Q: The target is a TetR-family transcriptional regulator, or possibly one domain of it, with this sequence: MLVRMTTNADGPQPRPRRRAPAGAAVLRADVTEAIRAAVFEELAAVGYARMSIEGIARRAGVGKTAVYRRWRSKLHLVLDVVSALAVQGLPAPDTGSLEGDLRLLYEVTSRALRHPVASQIIPDLQAEAARNPEIAEAMQKALREGQDGVASGIVAAAERRGEVSKDLDHDLALDLISGPLYWRSVVIRSPKLPKGYLASLARATAGALKAL

The starting binder is a 64-residue minibinder: MKKEKLSFTEYIVALMNGIFKYRKSKKNGSELPDTYLEYLKELLKNYDIVDEEDLEEFEEFLDE

Predicted structure:
Amino acid sequence: MLVRMTTNADGPQPRPRRRAPAGAAVLRADVTEAIRAAVFEELAAVGYARMSIEGIARRAGVGKTAVYRRWRSKLHLVLDVVSALAVQGLPAPDTGSLEGDLRLLYEVTSRALRHPVASQIIPDLQAEAARNPEIAEAMQKALREGQDGVASGIVAAAERRGEVSKDLDHDLALDLISGPLYWRSVVIRSPKLPKGYLASLARATAGALKAL
Amino acid sequence: MKKEKLSFTEYIVALMNGIFKYRKSKKNGSELPDTYLEYLKELLKNYDIVDEEDLEEFEEFLDE
């Protein structure tokens, strides 16, 4: 029914219409979000190696200049989109306990990693990273930036509640929070988690963090 | 009429918002539609590999 609002997408796309200049530093959020959505769709359709800024711009209904104004490269764009998902516009867990906060994080993260689009994208990017140091470095940076967001908030709240030491090794804490689920989902590639796995993982991780 | 599948981002946002809203409603005593739990379960079934055991465990988590 409503697909006709953006009509005439058949065949070669016409050039994007020139947009009115925004203020020098202002980027429209609706355009940015459209590009992010297009990245996920393009990655699922053609994979990282075959994906192009032109294809992403066409899918998003914008000019490629709009994409480059926001991201300096295809890699930067992809990793920004992936890294921003965990913290984008959602409240931090607030369950009153470290274990509860971890459990909620794991319920969402495990399903995000098993989502059909992510299951195609993550292995593809890992293969690229193995032979491209720039991709590997960008992935490491994106993981730390995403991991620092929500997981750091969980640790900080646990610290304020007195559940963990204020001298806790931050990098070790984040590795313990994120590592096991990544291993299970991305390396082992289990199609199904064992019964009670997320509850056990939250409990074990909370215990480990409390013991540090 | 066939329901369009959610994108990856839409699925994650729907899941997080759904879990947060459900647990907040239980904590504050606000009411959600009687079908809200079934809606969350259908979200999982459409975008994840789940069986009845997984759904029971998810429901237990929501009620914690």
């Amino acid at each position: 029914m409503l697909v006709r609002m953006t009509t005439n997408a058949d065949g070669p796309q016409p050039r994007p219409r020139r947009r009115a200049p925004a203020g020098a530093a202002v980027l429209r959020a609706d355009v940015t979000e459209a590009i992010r959505a297009a990245v996920f769709e393009e990655l699922a359709a053609v994979g990282y190696a075959r994906m192009s800024i032109e294809g992403i711009a066409r899918r998003a209904g914008v000019g490629k200049t709009a994409v480059y104004r926001r991201w300096r490269s295809k890699l930067h764009l992809v990793l920004d989109v992936v890294s921003a998902l965990a913290v984008q516009g959602l409240p931090a867990p607030d369950t009153g306990s470290l274990e509860g906060d971890l459990r909620l994080l794991y319920e969402v993260t495990s399903r995000a990693l098993r989502h059909p689009v992510a299951s195609q994208i993550i292995p593809d990017l890992q293969a690229e990273a193995a032979r491209n140091p720039e991709i590997a470095e960008a992935m490491q940076k994106a993981l730390r930036e995403g991991q620092d967001g929500v997981a750091s908030g969980i640790v900080a709240a646990a610290e304020r509640r007195g559940e963990v030491s204020k001298d806790l090794d931050h990098d070790l804490a984040l590795d313990l929070i994120s590592g096991p689920l990544y291993w299970r989902s991305v390396v082992i590639r289990s199609p199904k988690l064992p019964k009670g796995y997320l509850a056990s993982l939250a409990r074990a991780t909370a215990g480990a963090l409390k013991a540090l | 009429m066939k329901k369009e599948k959610l994108s990856f981002t839409e699925y994650i946002v729907a899941l997080m918002n759904g879990i947060f809203k459900y647990r907040k409603s239980k904590k504050n005593g606000s009411e959600l539609p009687d079908t809200y739990l079934e809606y969350l379960k259908e979200l999982l079934k459409n975008y994840d590999i789940v069986d009845e055991e997984d759904l029971e465990e998810f429901e237990e988590f929501l009620d914690e």

Where on the target does it sit?

A: Its first helix lies across a largely hydrophobic patch that includes target L85, L90, L104, V108 and A112. Acidic binder residues meet target R103, R111, R114 and K192 around the edge. All structures and binding changes here are computed predictions, with no laboratory measurement behind them.

Q: What happens with S7T in the binder's opening loop and T9Q in helix 1?

A: The modelled interface improves, and this mutant becomes the incumbent. Binder T9 only grazes target L85, whereas the longer Q9 reaches A84 and A86 and hydrogen-bonds to their backbone. Binder T7 makes no lasting contact, while V13 gains target L90, and M16 and F20 gain P93. The glutamine looks the likelier cause, but neither substitution is tested alone.

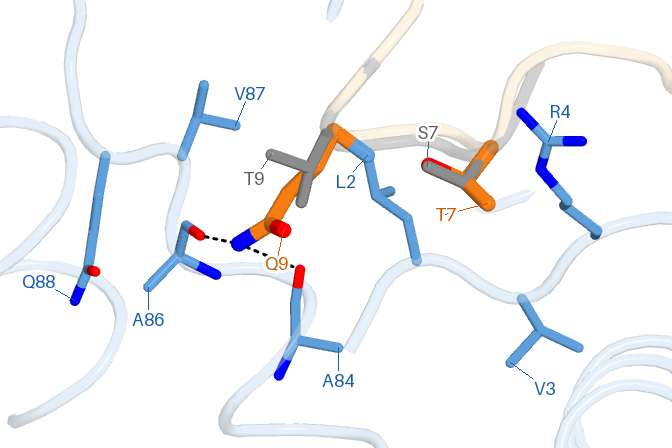
T9Q and S7T near target R4, A84 and A86, with the old binder overlaid on the new pose; old side chains are gray, new ones orange and target residues blue. Throughout, dashed lines are the polar contacts of just the one model drawn; the text follows the consensus of the predictions, so the two can differ.

Q: And E4Q, in that same loop?

A: It is predicted to be neutral, so the incumbent stays. Removing the charge costs a salt bridge to target R4, and binder E57 loses a hydrogen bond to the backbone of target G196. Neither seems to contribute much.

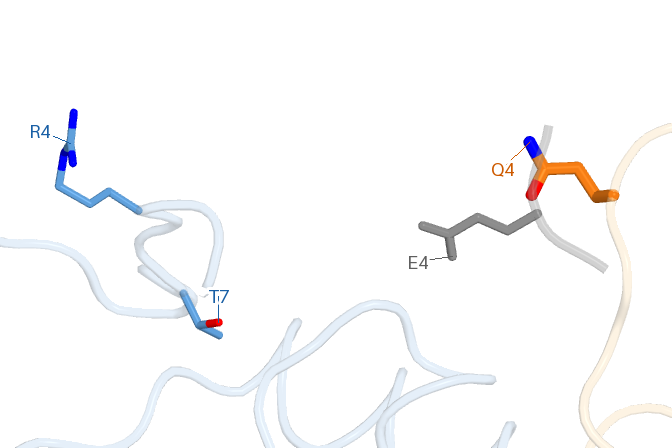
E4Q beside target R4 and T7.

Q: How about I12V in helix 1 with F61Y in helix 3?

A: This mutant is predicted to bind better, and both substitutions carry forward. The smaller V12 keeps target V87 but lets go of A112, while Y61 keeps R103 and E107 but leaves L104. Elsewhere, binder F8 gains target V117, L15 gains V108 and Y47 gains H115, although F20 loses P93 and D48 loses its salt bridges to R111 and R114. The binder may be settling differently, but the credit cannot be divided.

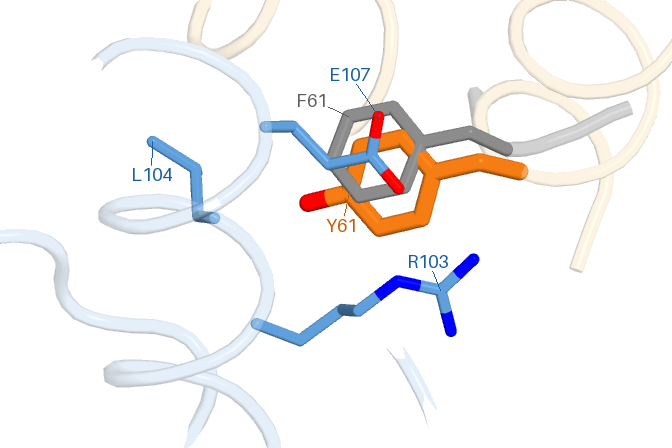
F61Y with target R103, L104 and E107.

Q: What does F20I do, further along helix 1?

A: It is predicted to be beneficial and joins the incumbent. The phenylalanine rests against target D94, a charged partner for a nonpolar ring. Isoleucine instead meets P91 and L104, which plausibly suit a compact hydrophobic side chain better.

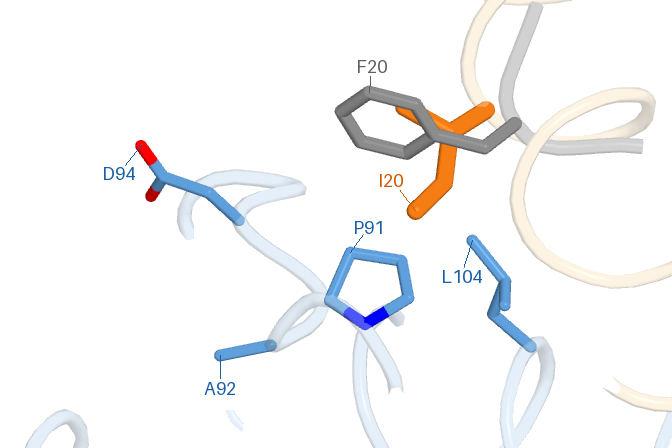
F20I among target P91, D94 and L104.

Q: What about adding a hydroxyl in helix 1 with F8Y?

A: The modelled interface is about as good as before, and F8 stays. Tyrosine keeps the ring's contacts with target L85, V87, A112, H115 and A118, adding V117 and a hydrogen bond to the A112 backbone. That bond may merely repay the cost of taking the hydroxyl out of water.

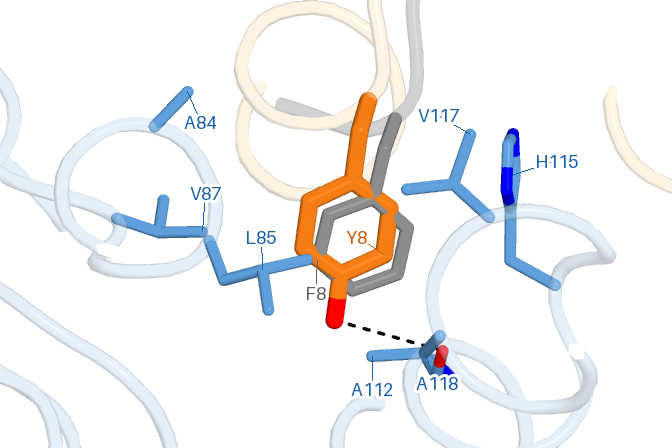
F8Y with target L85, V87, A112, H115, V117 and A118.

Q: How does Q9L fare alongside E57R in helix 3?

A: The modelled interface deteriorates, so both are dropped. Leucine's side chain cannot make glutamine's hydrogen bonds to the backbone of target A84 and A86, and it touches L85 instead. Binder F8 loses L85 and V87, and V12 also loses V87. R57 gains a hydrogen bond to the backbone of target L193, but puts a positive charge beside K195. Either substitution could be responsible.

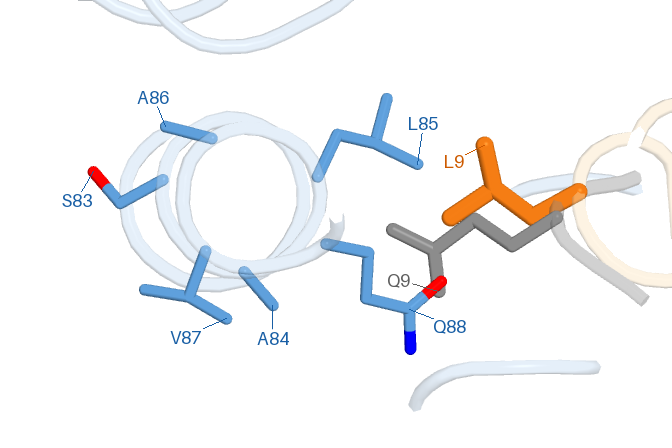
Q9L beside target A84, L85, A86 and V87.

Q: And D48I, in the loop after helix 2?

A: Predicted binding is better, making this the new incumbent. By this stage the aspartate has no stable partner, whereas isoleucine lies against target R111, R114 and H115. Binder Y11 also gains a hydrogen bond to the R111 backbone, and the backbone of I49 gains one to R114. Arginine has a hydrocarbon stem beneath its charged tip, which may explain why a nonpolar residue suits this basic patch.

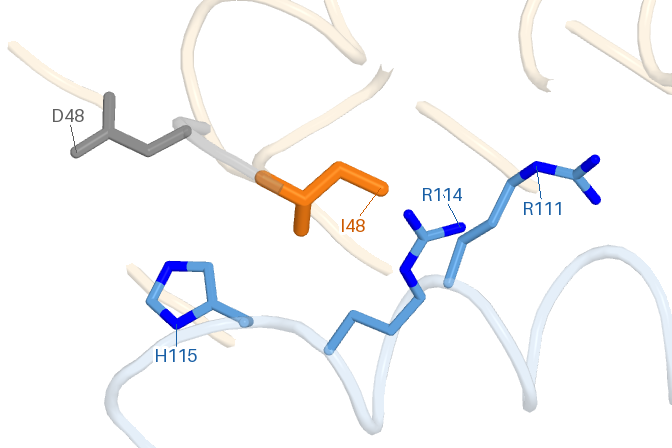
D48I with target R111, R114 and H115, the old binder overlaid on the new pose.

Q: What comes of reversing a charge in helix 1 with E10K?

A: It is predicted to be deleterious and is not kept. The glutamate only brushes target R4, and lysine finds no lasting partner. Further off, binder Y11 loses its hydrogen bond to R111, V12 loses its regained contact with A112, and D54 loses a salt bridge to K192. Extra positive charge may be unwelcome near this basic surface, though the local contacts explain little.

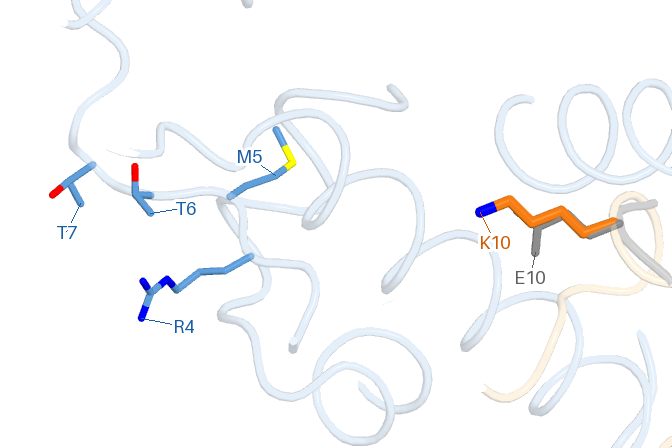
E10K near target R4, M5, T6 and T7.

Q: Suppose I20M is combined with Y61F, restoring that phenylalanine?

A: There is no clear predicted change, so I20 and Y61 remain. Methionine keeps target P91 and L104 and adds P93, while F61 keeps R103 and E107 and recovers L104. Binder Q9 regains a hydrogen bond to the A86 backbone. Unless opposing effects cancel, both positions allow some latitude, and the tyrosine hydroxyl is dispensable.

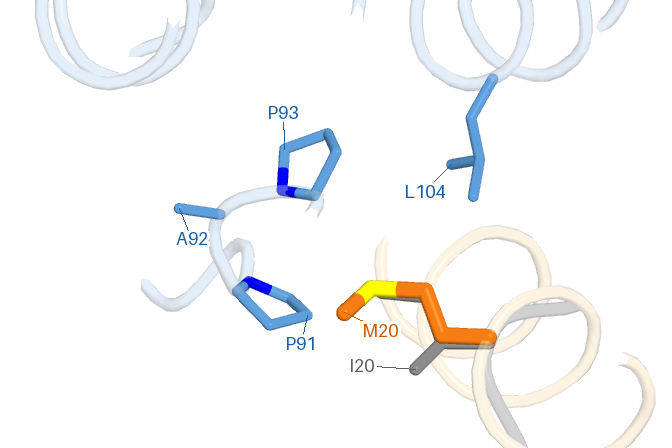
I20M among target P91, P93 and L104.

Q: What about F8Y together with F58Q in helix 3?

A: This mutant is predicted to bind far worse and is discarded. Y8 touches the same target residues as F8, but position 58 leaves R111 for E107 and L198, and the pose shifts. Binder Y11 loses its hydrogen bond to R111, L44 loses R111, and M16 loses L104. New contacts from M16, I19 and I20 do not compensate. Since F8Y alone is neutral in an earlier incumbent, suspicion falls on F58Q.

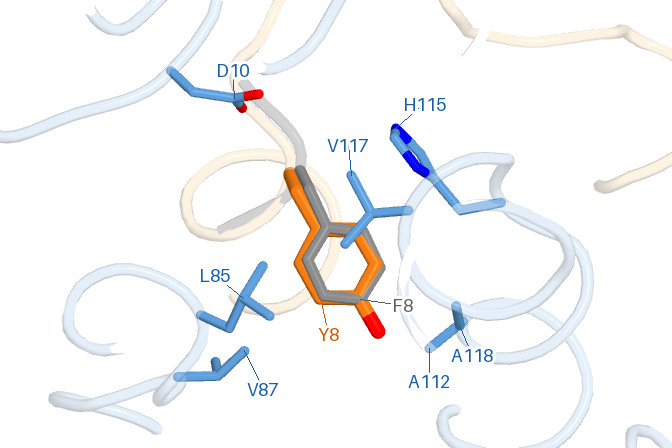
F8Y with target V87, A112, H115, V117 and A118.

Q: And K27M in helix 1 with E57T?

A: The pair is predicted to be neutral, leaving the incumbent in place. Binder K27 scarcely reaches target T95, and methionine makes no stable contact. Position 57 only skims K195 as either residue. Binder E60 gains a salt bridge to K195 and Q9 a hydrogen bond to the A86 backbone, without evident benefit. Both substituted positions appear peripheral.

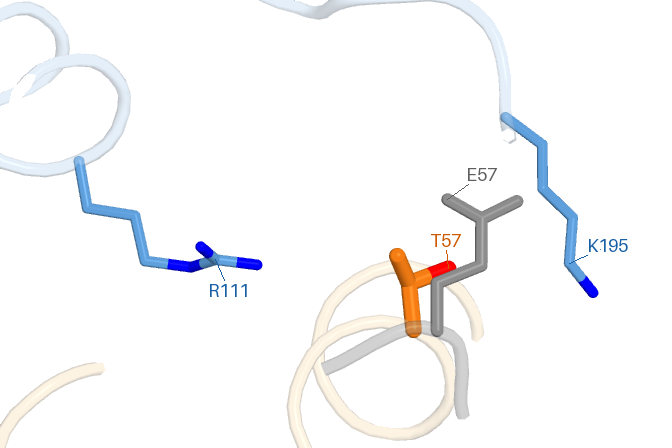
E57T near target R111 and K195.

Q: Does L6F, in the opening loop, change anything?

A: The modelled interface holds level, and L6 stays. Leucine has only a glancing contact with target V3, and the larger ring finds no consistent partner, so its extra hydrophobic surface seems to go unused.

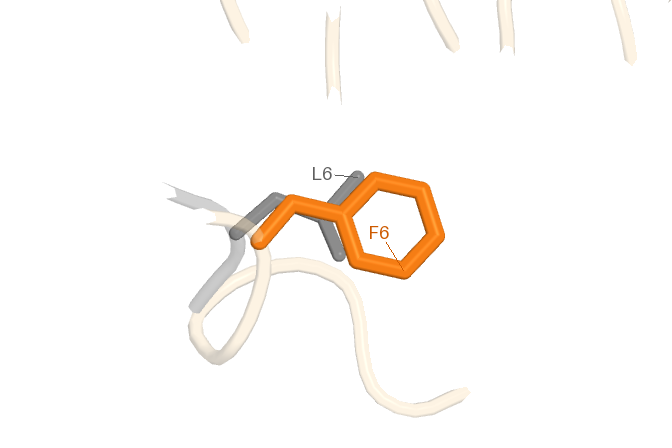
L6F, with no target residue close enough to be drawn.

Q: What happens with I19T in helix 1?

A: Predicted binding is far worse, and the substitution is rejected. Isoleucine sits against target L104, whereas the threonine mutant cannot be placed reliably, so its contacts are unknown. Threonine is similarly branched but smaller and polar, which suggests that this spot needs hydrophobic bulk.

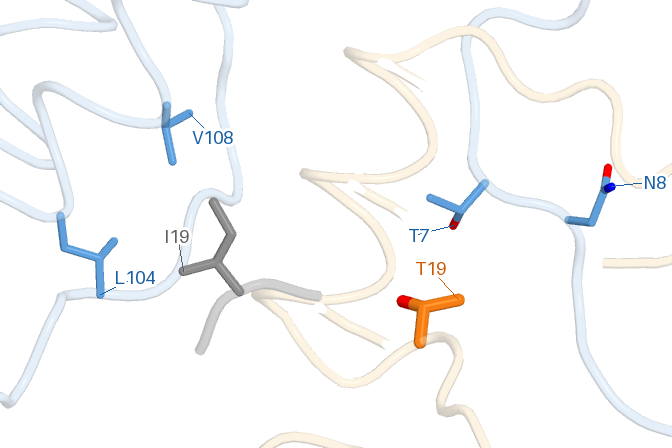
I19T near target L104 and V108, with the mutant overlaid on the earlier design's pose.

Q: How about T7M in the opening loop?

A: It is predicted to be neutral and is not carried forward. Threonine has no regular partner, while methionine reaches target F40, and binder I20 picks up P93. Added contact evidently need not mean a better modelled interface.

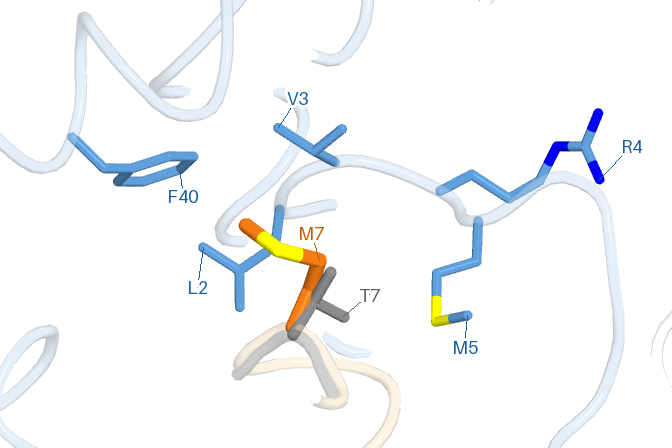
T7M with target F40 and L2 through M5.

Q: And F58Q by itself?

A: The modelled interface deteriorates sharply, so F58 stays. Its ring lies against target R111, and with glutamine there the prediction finds no dependable placement. This substitution is therefore enough to cause a large predicted loss without F8Y. The ring may cover the arginine, support the binder's own helices, or both.

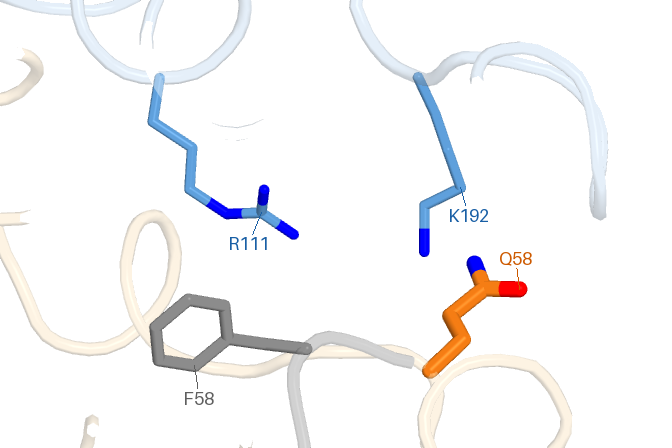
F58Q near target R111 and K192, with the mutant overlaid on the earlier design's pose.

Q: Which design is best overall?

A: The incumbent carrying S7T, T9Q, I12V, F20I, D48I and F61Y. It is predicted to bind far better than the start, with a confidently modelled interface. Its sequence is: MKKEKLTFQEYVVALMNGIIKYRKSKKNGSELPDTYLEYLKELLKNYIIVDEEDLEEFEEYLDE

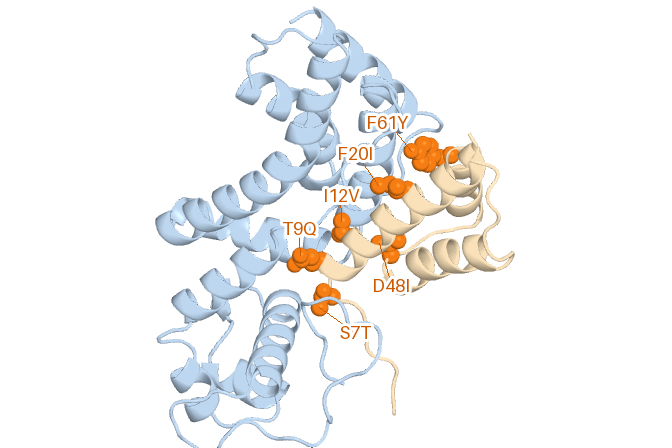
The final complex, with the target pale blue, the binder pale orange and side chains that differ from the start as orange spheres.

Q: What does this target want from a binder?

A: The predictions favor a hydrophobic face on helix 1. Binder F8 supplies a ring near target V87, A112 and H115, while V12, V13, L15, M16, I19 and I20 cover V87, L90, P91, L104 and V108. Position 20 does better with isoleucine than phenylalanine, and seems to accept methionine. Glutamine at 9 offers hydrogen bonding to the target backbone, at Q88 in the final model, though its contribution is never isolated.

They also favor surrounding target R111 with nonpolar and aromatic side chains: binder Y11, L15, L44, I48 and F58. Y61 lies against target R103 and E107, and acidic D51, E53, D54 and E64 pair with K192, R114 and R103 at the rim, although these acids are not varied.

Substitutions at binder positions 4, 6, 7 and 27 bring no clear predicted gain of their own. The things to avoid are lysine at 10, Q9L combined with E57R, and above all polar replacements such as threonine for I19 or glutamine for F58.